Changing a minibinder against a Prevotellaceae DUF4248 protein

The target is a DUF4248 domain-containing protein from Prevotellaceae, possibly a single domain of it: MNIPASISSSSVPDFTQGQNSNDIPQKMYSKLELAQLYFPDAIDKSVARRHLMAWIQQCVPLWQNIQRMGYRKGSQFFTPRMVKCIVDYLGEPG

The starting binder has 73 residues: SPIEDYLAQLRADPGDQEVLDELLAFLRSIFVDEGPEEEKQLREFRAFRVEFLRAFREGGVDGARAVLRKHVL

The site centres on a target helix bearing Arg49, Arg50, His51, Ala54, Gln57 and Gln58, with the target's Lys31 and Lys73 adding positive charge nearby. All structures and binding effects here are computed, and only experiments could confirm them. Each step changes the working design, meaning the best binder so far.

What does p.Ser29Asp/p.Glu44Asp do? Binder Ser29, in helix 2, hydrogen-bonds to target Gln57 and Lys73, while Glu44, in helix 3, bonds to target Ser46 and Arg50. Predicted affinity rises, and both changes enter the working design. Asp29 forms a salt bridge with target Lys73, whereas Asp44 only grazes its partners. The new charge pair may be responsible, but this step cannot separate the changes.

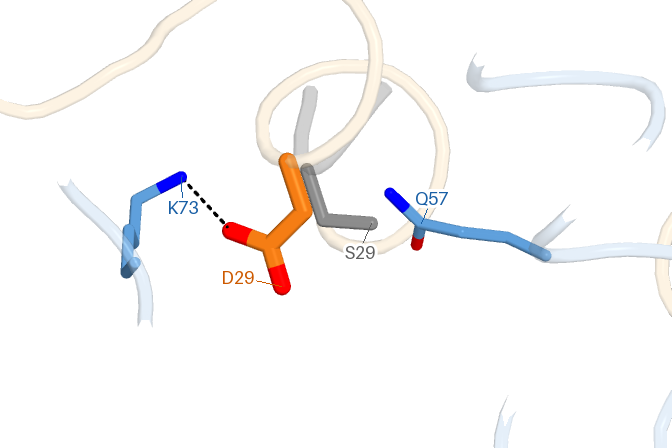
Position 29 is shown before (gray) and after (orange) p.Ser29Asp, with target Gln57 and Lys73 in blue. Here and below, any dashes link polar atoms that lie close in one sampled model; the description keeps to bonds found in a majority of the models.

How does p.Leu73Phe fare? The binder's last residue makes a backbone hydrogen bond to target His51. The variant is predicted to bind better and becomes the working design. Phe73 keeps that bond and rests against target His51 and Ala54, suggesting that the ring covers surface leucine misses.

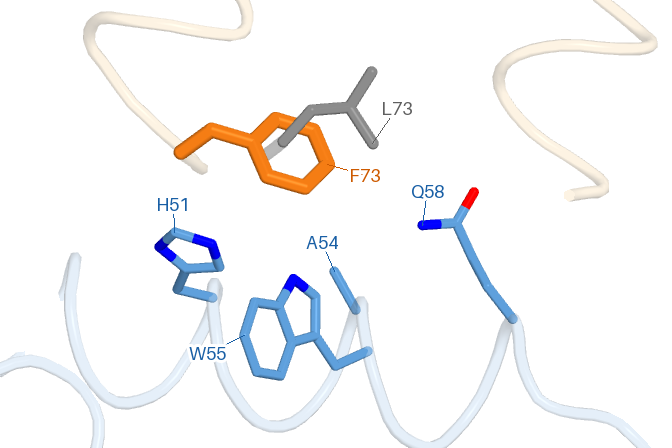
The change p.Leu73Phe appears with target His51, Ala54, Trp55 and Gln58.

What follows from p.Ile30Met/p.Glu34Asp? Binder Ile30, in helix 2, lies against target Arg50 and Ala54, and loop residue Glu34 against target Lys73. Predicted affinity falls sharply, so neither is kept. Met30 trades target Arg50 for Gln57, and the shorter Asp34 shifts to target Gly74. Either could spoil the fit.

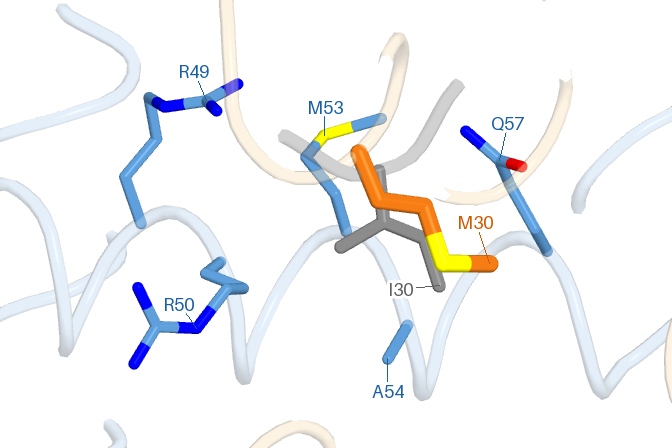
Target Arg49, Arg50, Ala54 and Gln57 accompany p.Ile30Met.

What about the reversal p.Asp44Glu? Binder Asp44 only brushes target Arg50. Predicted binding is essentially unchanged, and Asp44 stays. Glutamate restores the salt bridge to Arg50 without evident benefit, which points to Asp29 as the source of the first step's gain.

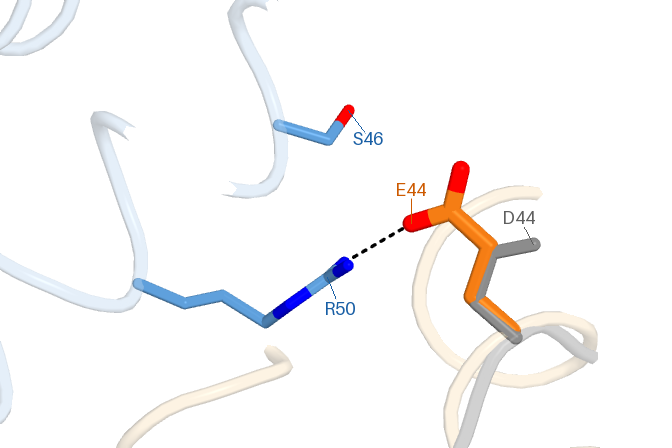
The change p.Asp44Glu is drawn with target Ser46 and Arg50.

How does the binder's central loop respond to p.Asp33Gln? Asp33 forms a salt bridge with target Lys31. The predicted loss is large, and the change is dropped. Gln33 still hydrogen-bonds to that lysine, so the negative charge probably matters.

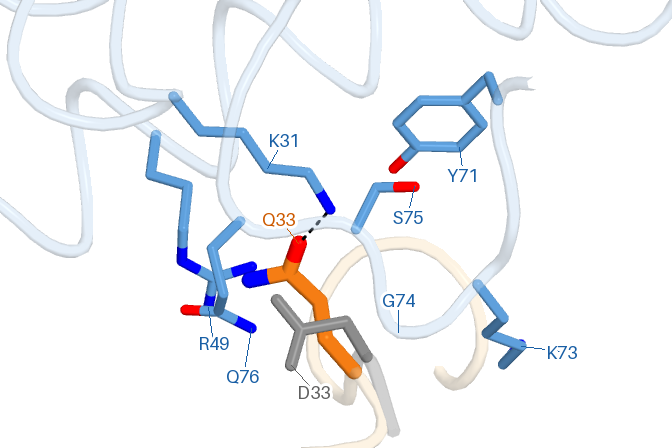
Target residues around p.Asp33Gln include Lys31, Arg49 and Lys73.

What happens next door with p.Val32Gln? Binder Val32 has a backbone hydrogen bond to target Lys73. The variant is predicted to bind far worse and is set aside. Gln32 hardly reaches target Arg49 or Lys73, and packing on target Arg50 loosens. Branched valine may hold the loop in shape.

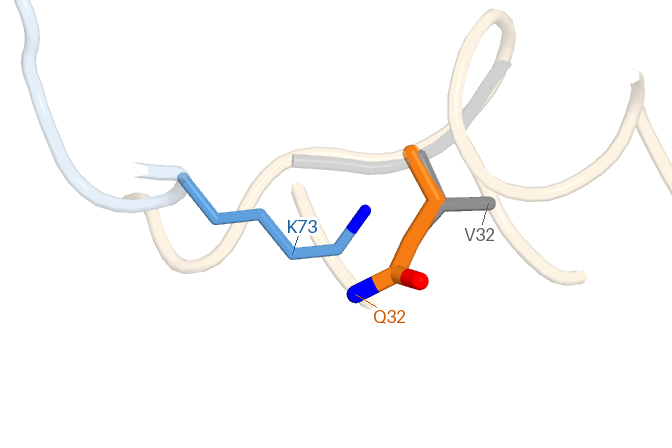
The change p.Val32Gln appears near target Lys73, with the old binder laid onto the new pose.

What comes of p.Val72Trp/p.Phe73Leu? Binder Val72, in helix 4, touches target Arg50 and pairs backbones with His51, while Phe73 covers target His51 and Ala54. The pair is predicted to be very damaging and is discarded. Trp72 lies against target Ala42, Val47 and His51, and Leu73 makes little contact. Both the bulky indole and the missing phenyl ring could contribute.

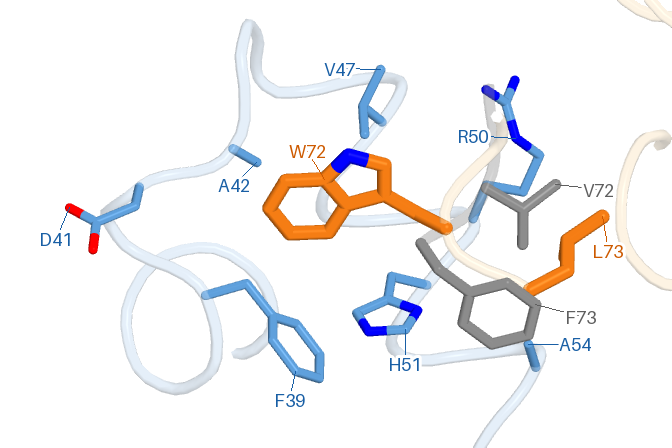
The pair p.Val72Trp/p.Phe73Leu is shown with target residues including Ala42, Val47, Arg50, His51 and Ala54.

How does p.Glu34Ile perform? Binder Glu34 leans on target Lys73. Predicted affinity falls, so glutamate stays. Ile34 touches target Lys73 and Gly74, but packing apparently cannot replace an acid near lysine.

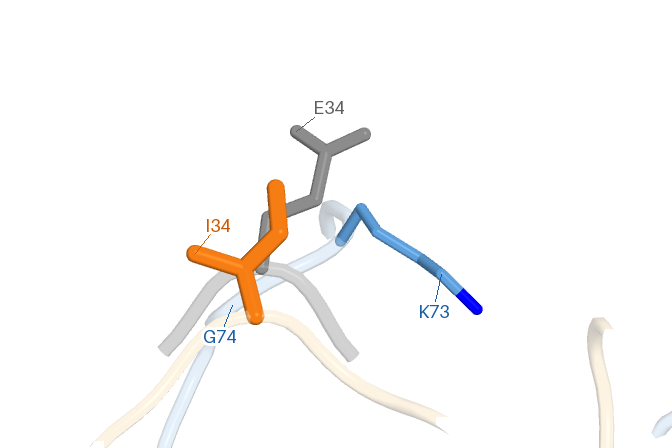
Target Lys73 and Gly74 are drawn beside p.Glu34Ile.

And p.Glu34Tyr, at the same contact with target Lys73? This too is predicted to bind worse and is dropped. Tyrosine reaches the same target residues as isoleucine and likewise lacks charge. In both variants, distant contacts with target Gln58 are also lost.

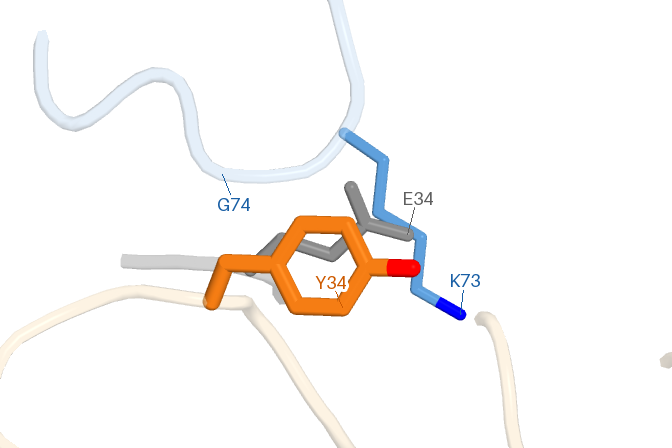
The change p.Glu34Tyr is shown with target Lys73 and Gly74.

What does p.Asp44Leu do to the binder's glancing contact with target Arg50? By the model, the variant is much less likely to bind, and it is not kept. No reliable bound arrangement emerges, so contacts cannot explain the result. Since either acid serves here, general charge attraction may matter.

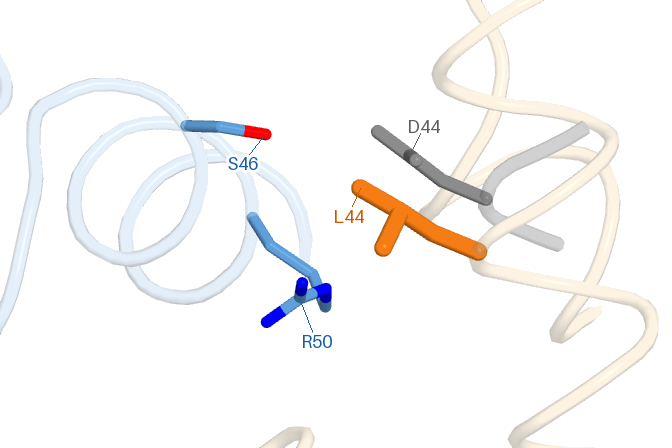
The change p.Asp44Leu appears with target Ser46 and Arg50.

What is the effect of p.Glu18Arg? Binder Glu18, in helix 2, has no lasting contact with the target. The result is a predicted gain, and Arg18 joins the working design. It has no steady partner either, so the contacts leave the gain unexplained.

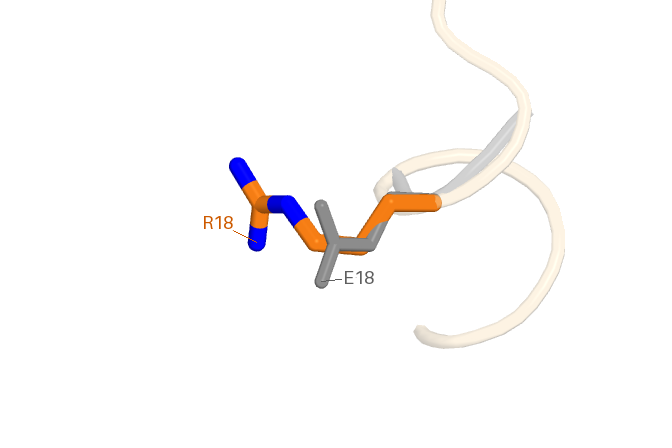
The change p.Glu18Arg is shown with no target residue near enough to draw.

How does p.Lys40Tyr/p.Phe73Gln turn out? Binder Lys40, in helix 3, skims target Ser46, and Phe73 sits on target His51 and Ala54. Predicted affinity drops steeply, and both are rejected. Tyr40 makes only marginal contact, while Gln73 retains just the backbone bond. Lost ring packing is a plausible cause, though Tyr40 may share the blame.

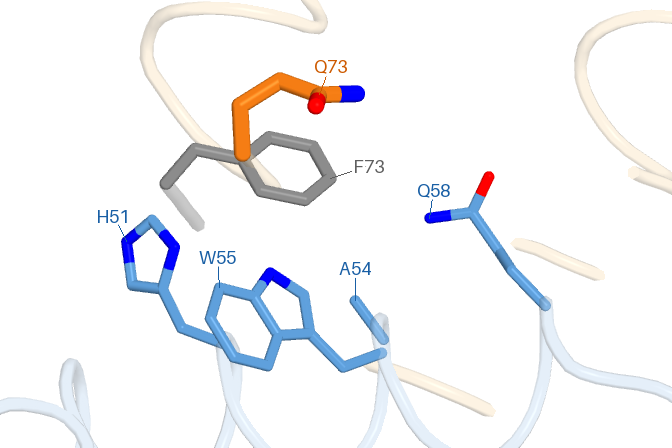
Target His51, Ala54, Trp55 and Gln58 frame p.Phe73Gln.

What about p.Asp5Asn/p.Phe73Leu? Binder Asp5, in helix 1, has no steady partner, unlike Phe73 on target His51 and Ala54. There is a predicted loss, and the working design stands. Asn5 remains unengaged and Leu73 loses the packing, consistent with the earlier preference for phenylalanine, although Asn5 is not tested alone.

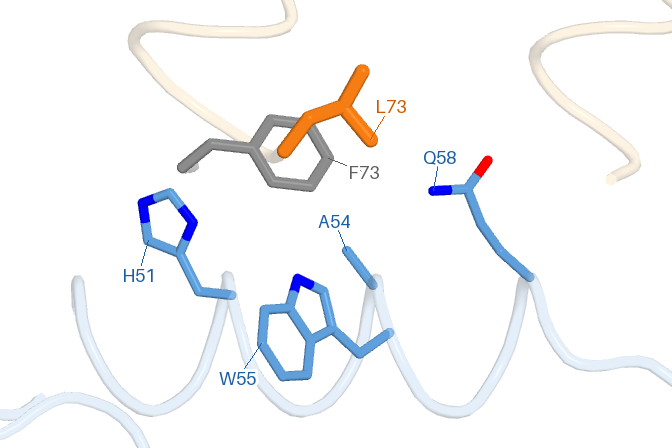
The change p.Phe73Leu is drawn with target His51, Ala54, Trp55 and Gln58.

Where does p.Glu34Lys lead? Binder Glu34 still rests on target Lys73. The variant is predicted to bind much worse and is discarded. Lys34 moves to target Gly74 and makes a backbone bond with Gln76. Repulsion from target Lys73 would explain why it fares worse than isoleucine or tyrosine.

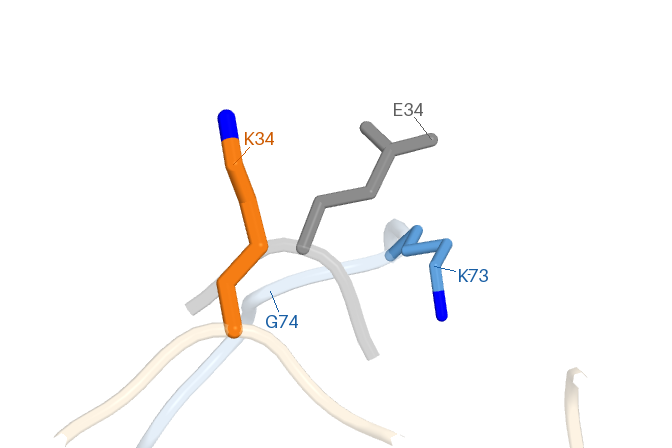
Target Lys73 and Gly74 accompany p.Glu34Lys.

What does p.Asp29Tyr bring? In the current model, binder Asp29 only grazes target Gln57 and Lys73. Predicted affinity falls, and aspartate is retained. Tyr29 settles against that lysine, but even a loosely placed negative charge seems more useful.

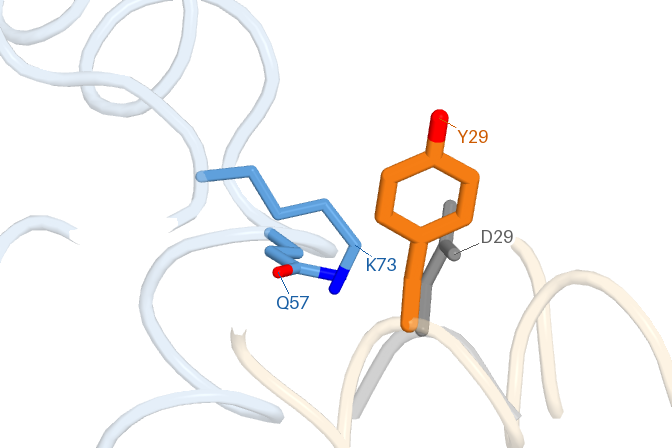
The change p.Asp29Tyr appears with target Gln57 and Lys73.

How does helix 1 take p.Glu4Gln? Binder Glu4 lightly touches target Gln58. The change is predicted to be damaging and is left out. Gln4 makes the same faint contact, so the cause may be the lost charge or reduced packing elsewhere, on target Arg50 and Gln58.

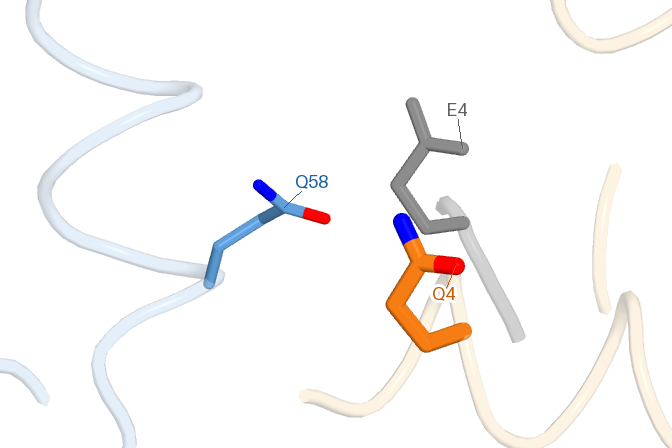
Target Gln58 is shown beside p.Glu4Gln.

What happens with p.Gln41Glu? Binder Gln41, in helix 3, scarcely meets target Arg49. A large predicted loss rules the change out. Glu41 gains a salt bridge to Arg49 and a hydrogen bond to target Ser46, but binder Phe26, Glu34 and Pro36 lose contacts. The new bonds may pull the binder out of position.

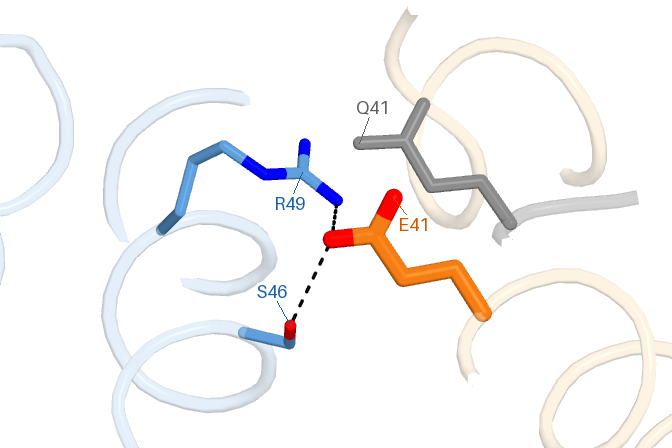
The change p.Gln41Glu is drawn with target Ser46 and Arg49.

And p.Gln41Asp, at that same faint contact with target Arg49? Predicted affinity falls, less severely, and Gln41 stays. Asp41 also bonds to target Ser46 and Arg49, while binder Phe26 and Pro36 lose packing. Again, a local charge pair seems to cost fit elsewhere.

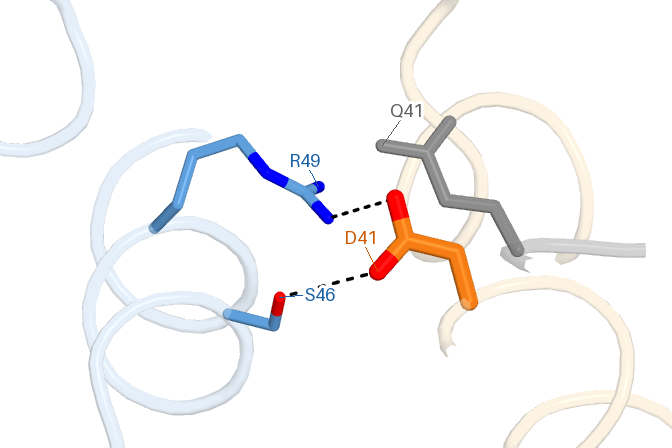
Target Ser46 and Arg49 appear with p.Gln41Asp.

What results from p.Asp21Glu/p.Phe73Leu? Binder Asp21, in helix 2, lacks a stable contact, and Phe73 covers target His51 and Ala54. The pair is predicted to bind far worse and is not adopted. Glu21 finds no partner, and Leu73 keeps only the backbone bond. The missing ring probably contributes, but contacts do not explain why the loss exceeds that of p.Asp5Asn/p.Phe73Leu.

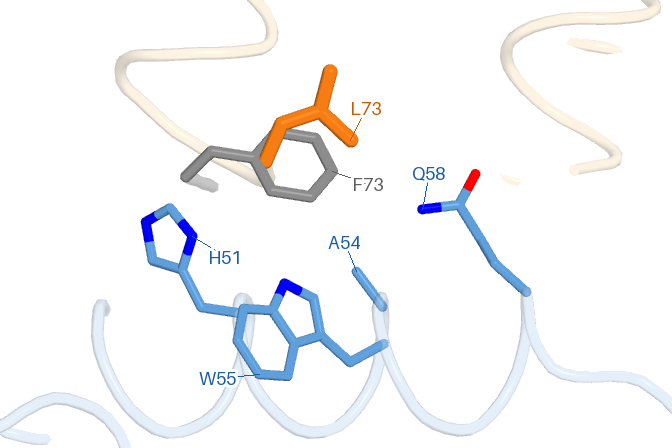
Target His51, Ala54, Trp55 and Gln58 are shown around p.Phe73Leu.

Which design is best overall? It carries p.Glu18Arg/p.Ser29Asp/p.Glu44Asp/p.Leu73Phe, has a confidently modelled interface and is predicted to bind far better than the start.

Its sequence is: SPIEDYLAQLRADPGDQRVLDELLAFLRDIFVDEGPEEEKQLRDFRAFRVEFLRAFREGGVDGARAVLRKHVF

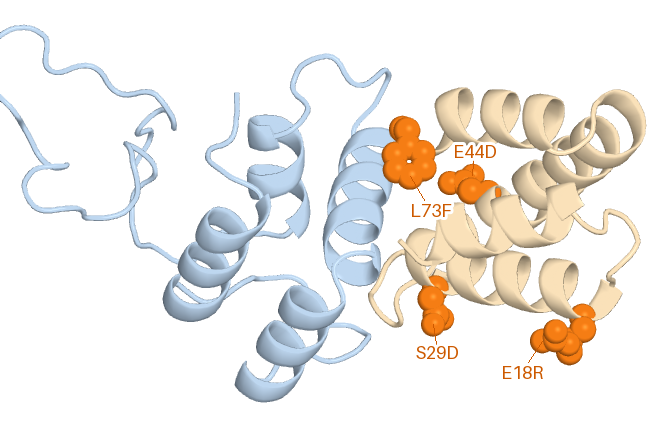
The final complex shows the target in pale blue and the binder in pale orange, with side chains that differ from the start as orange spheres.

What does this target want from a binder? In the models, binder residues 1 to 3 and Phe26 hold target Gln58, binder Ile30 and Phe31 meet target Arg49 and Arg50, and the following loop engages target Lys31, Lys73 and Gln76. Binder residues 71 to 73 fasten onto target Arg50, His51 and Ala54.

On the binder, the predictions favor an aromatic phenylalanine at 73, valine at 32, and acids at 29, 33 and 34 near the target's lysines. They accept either acid at 44 and prefer Glu4 and Arg18 for less clear reasons. Ile30 and Val72 seem worth keeping, though each is replaced only alongside another change. The predictions argue against neutralizing or reversing the loop's acids, against leucine at 44, and against an acid at 41, where an added salt bridge comes with lost packing elsewhere.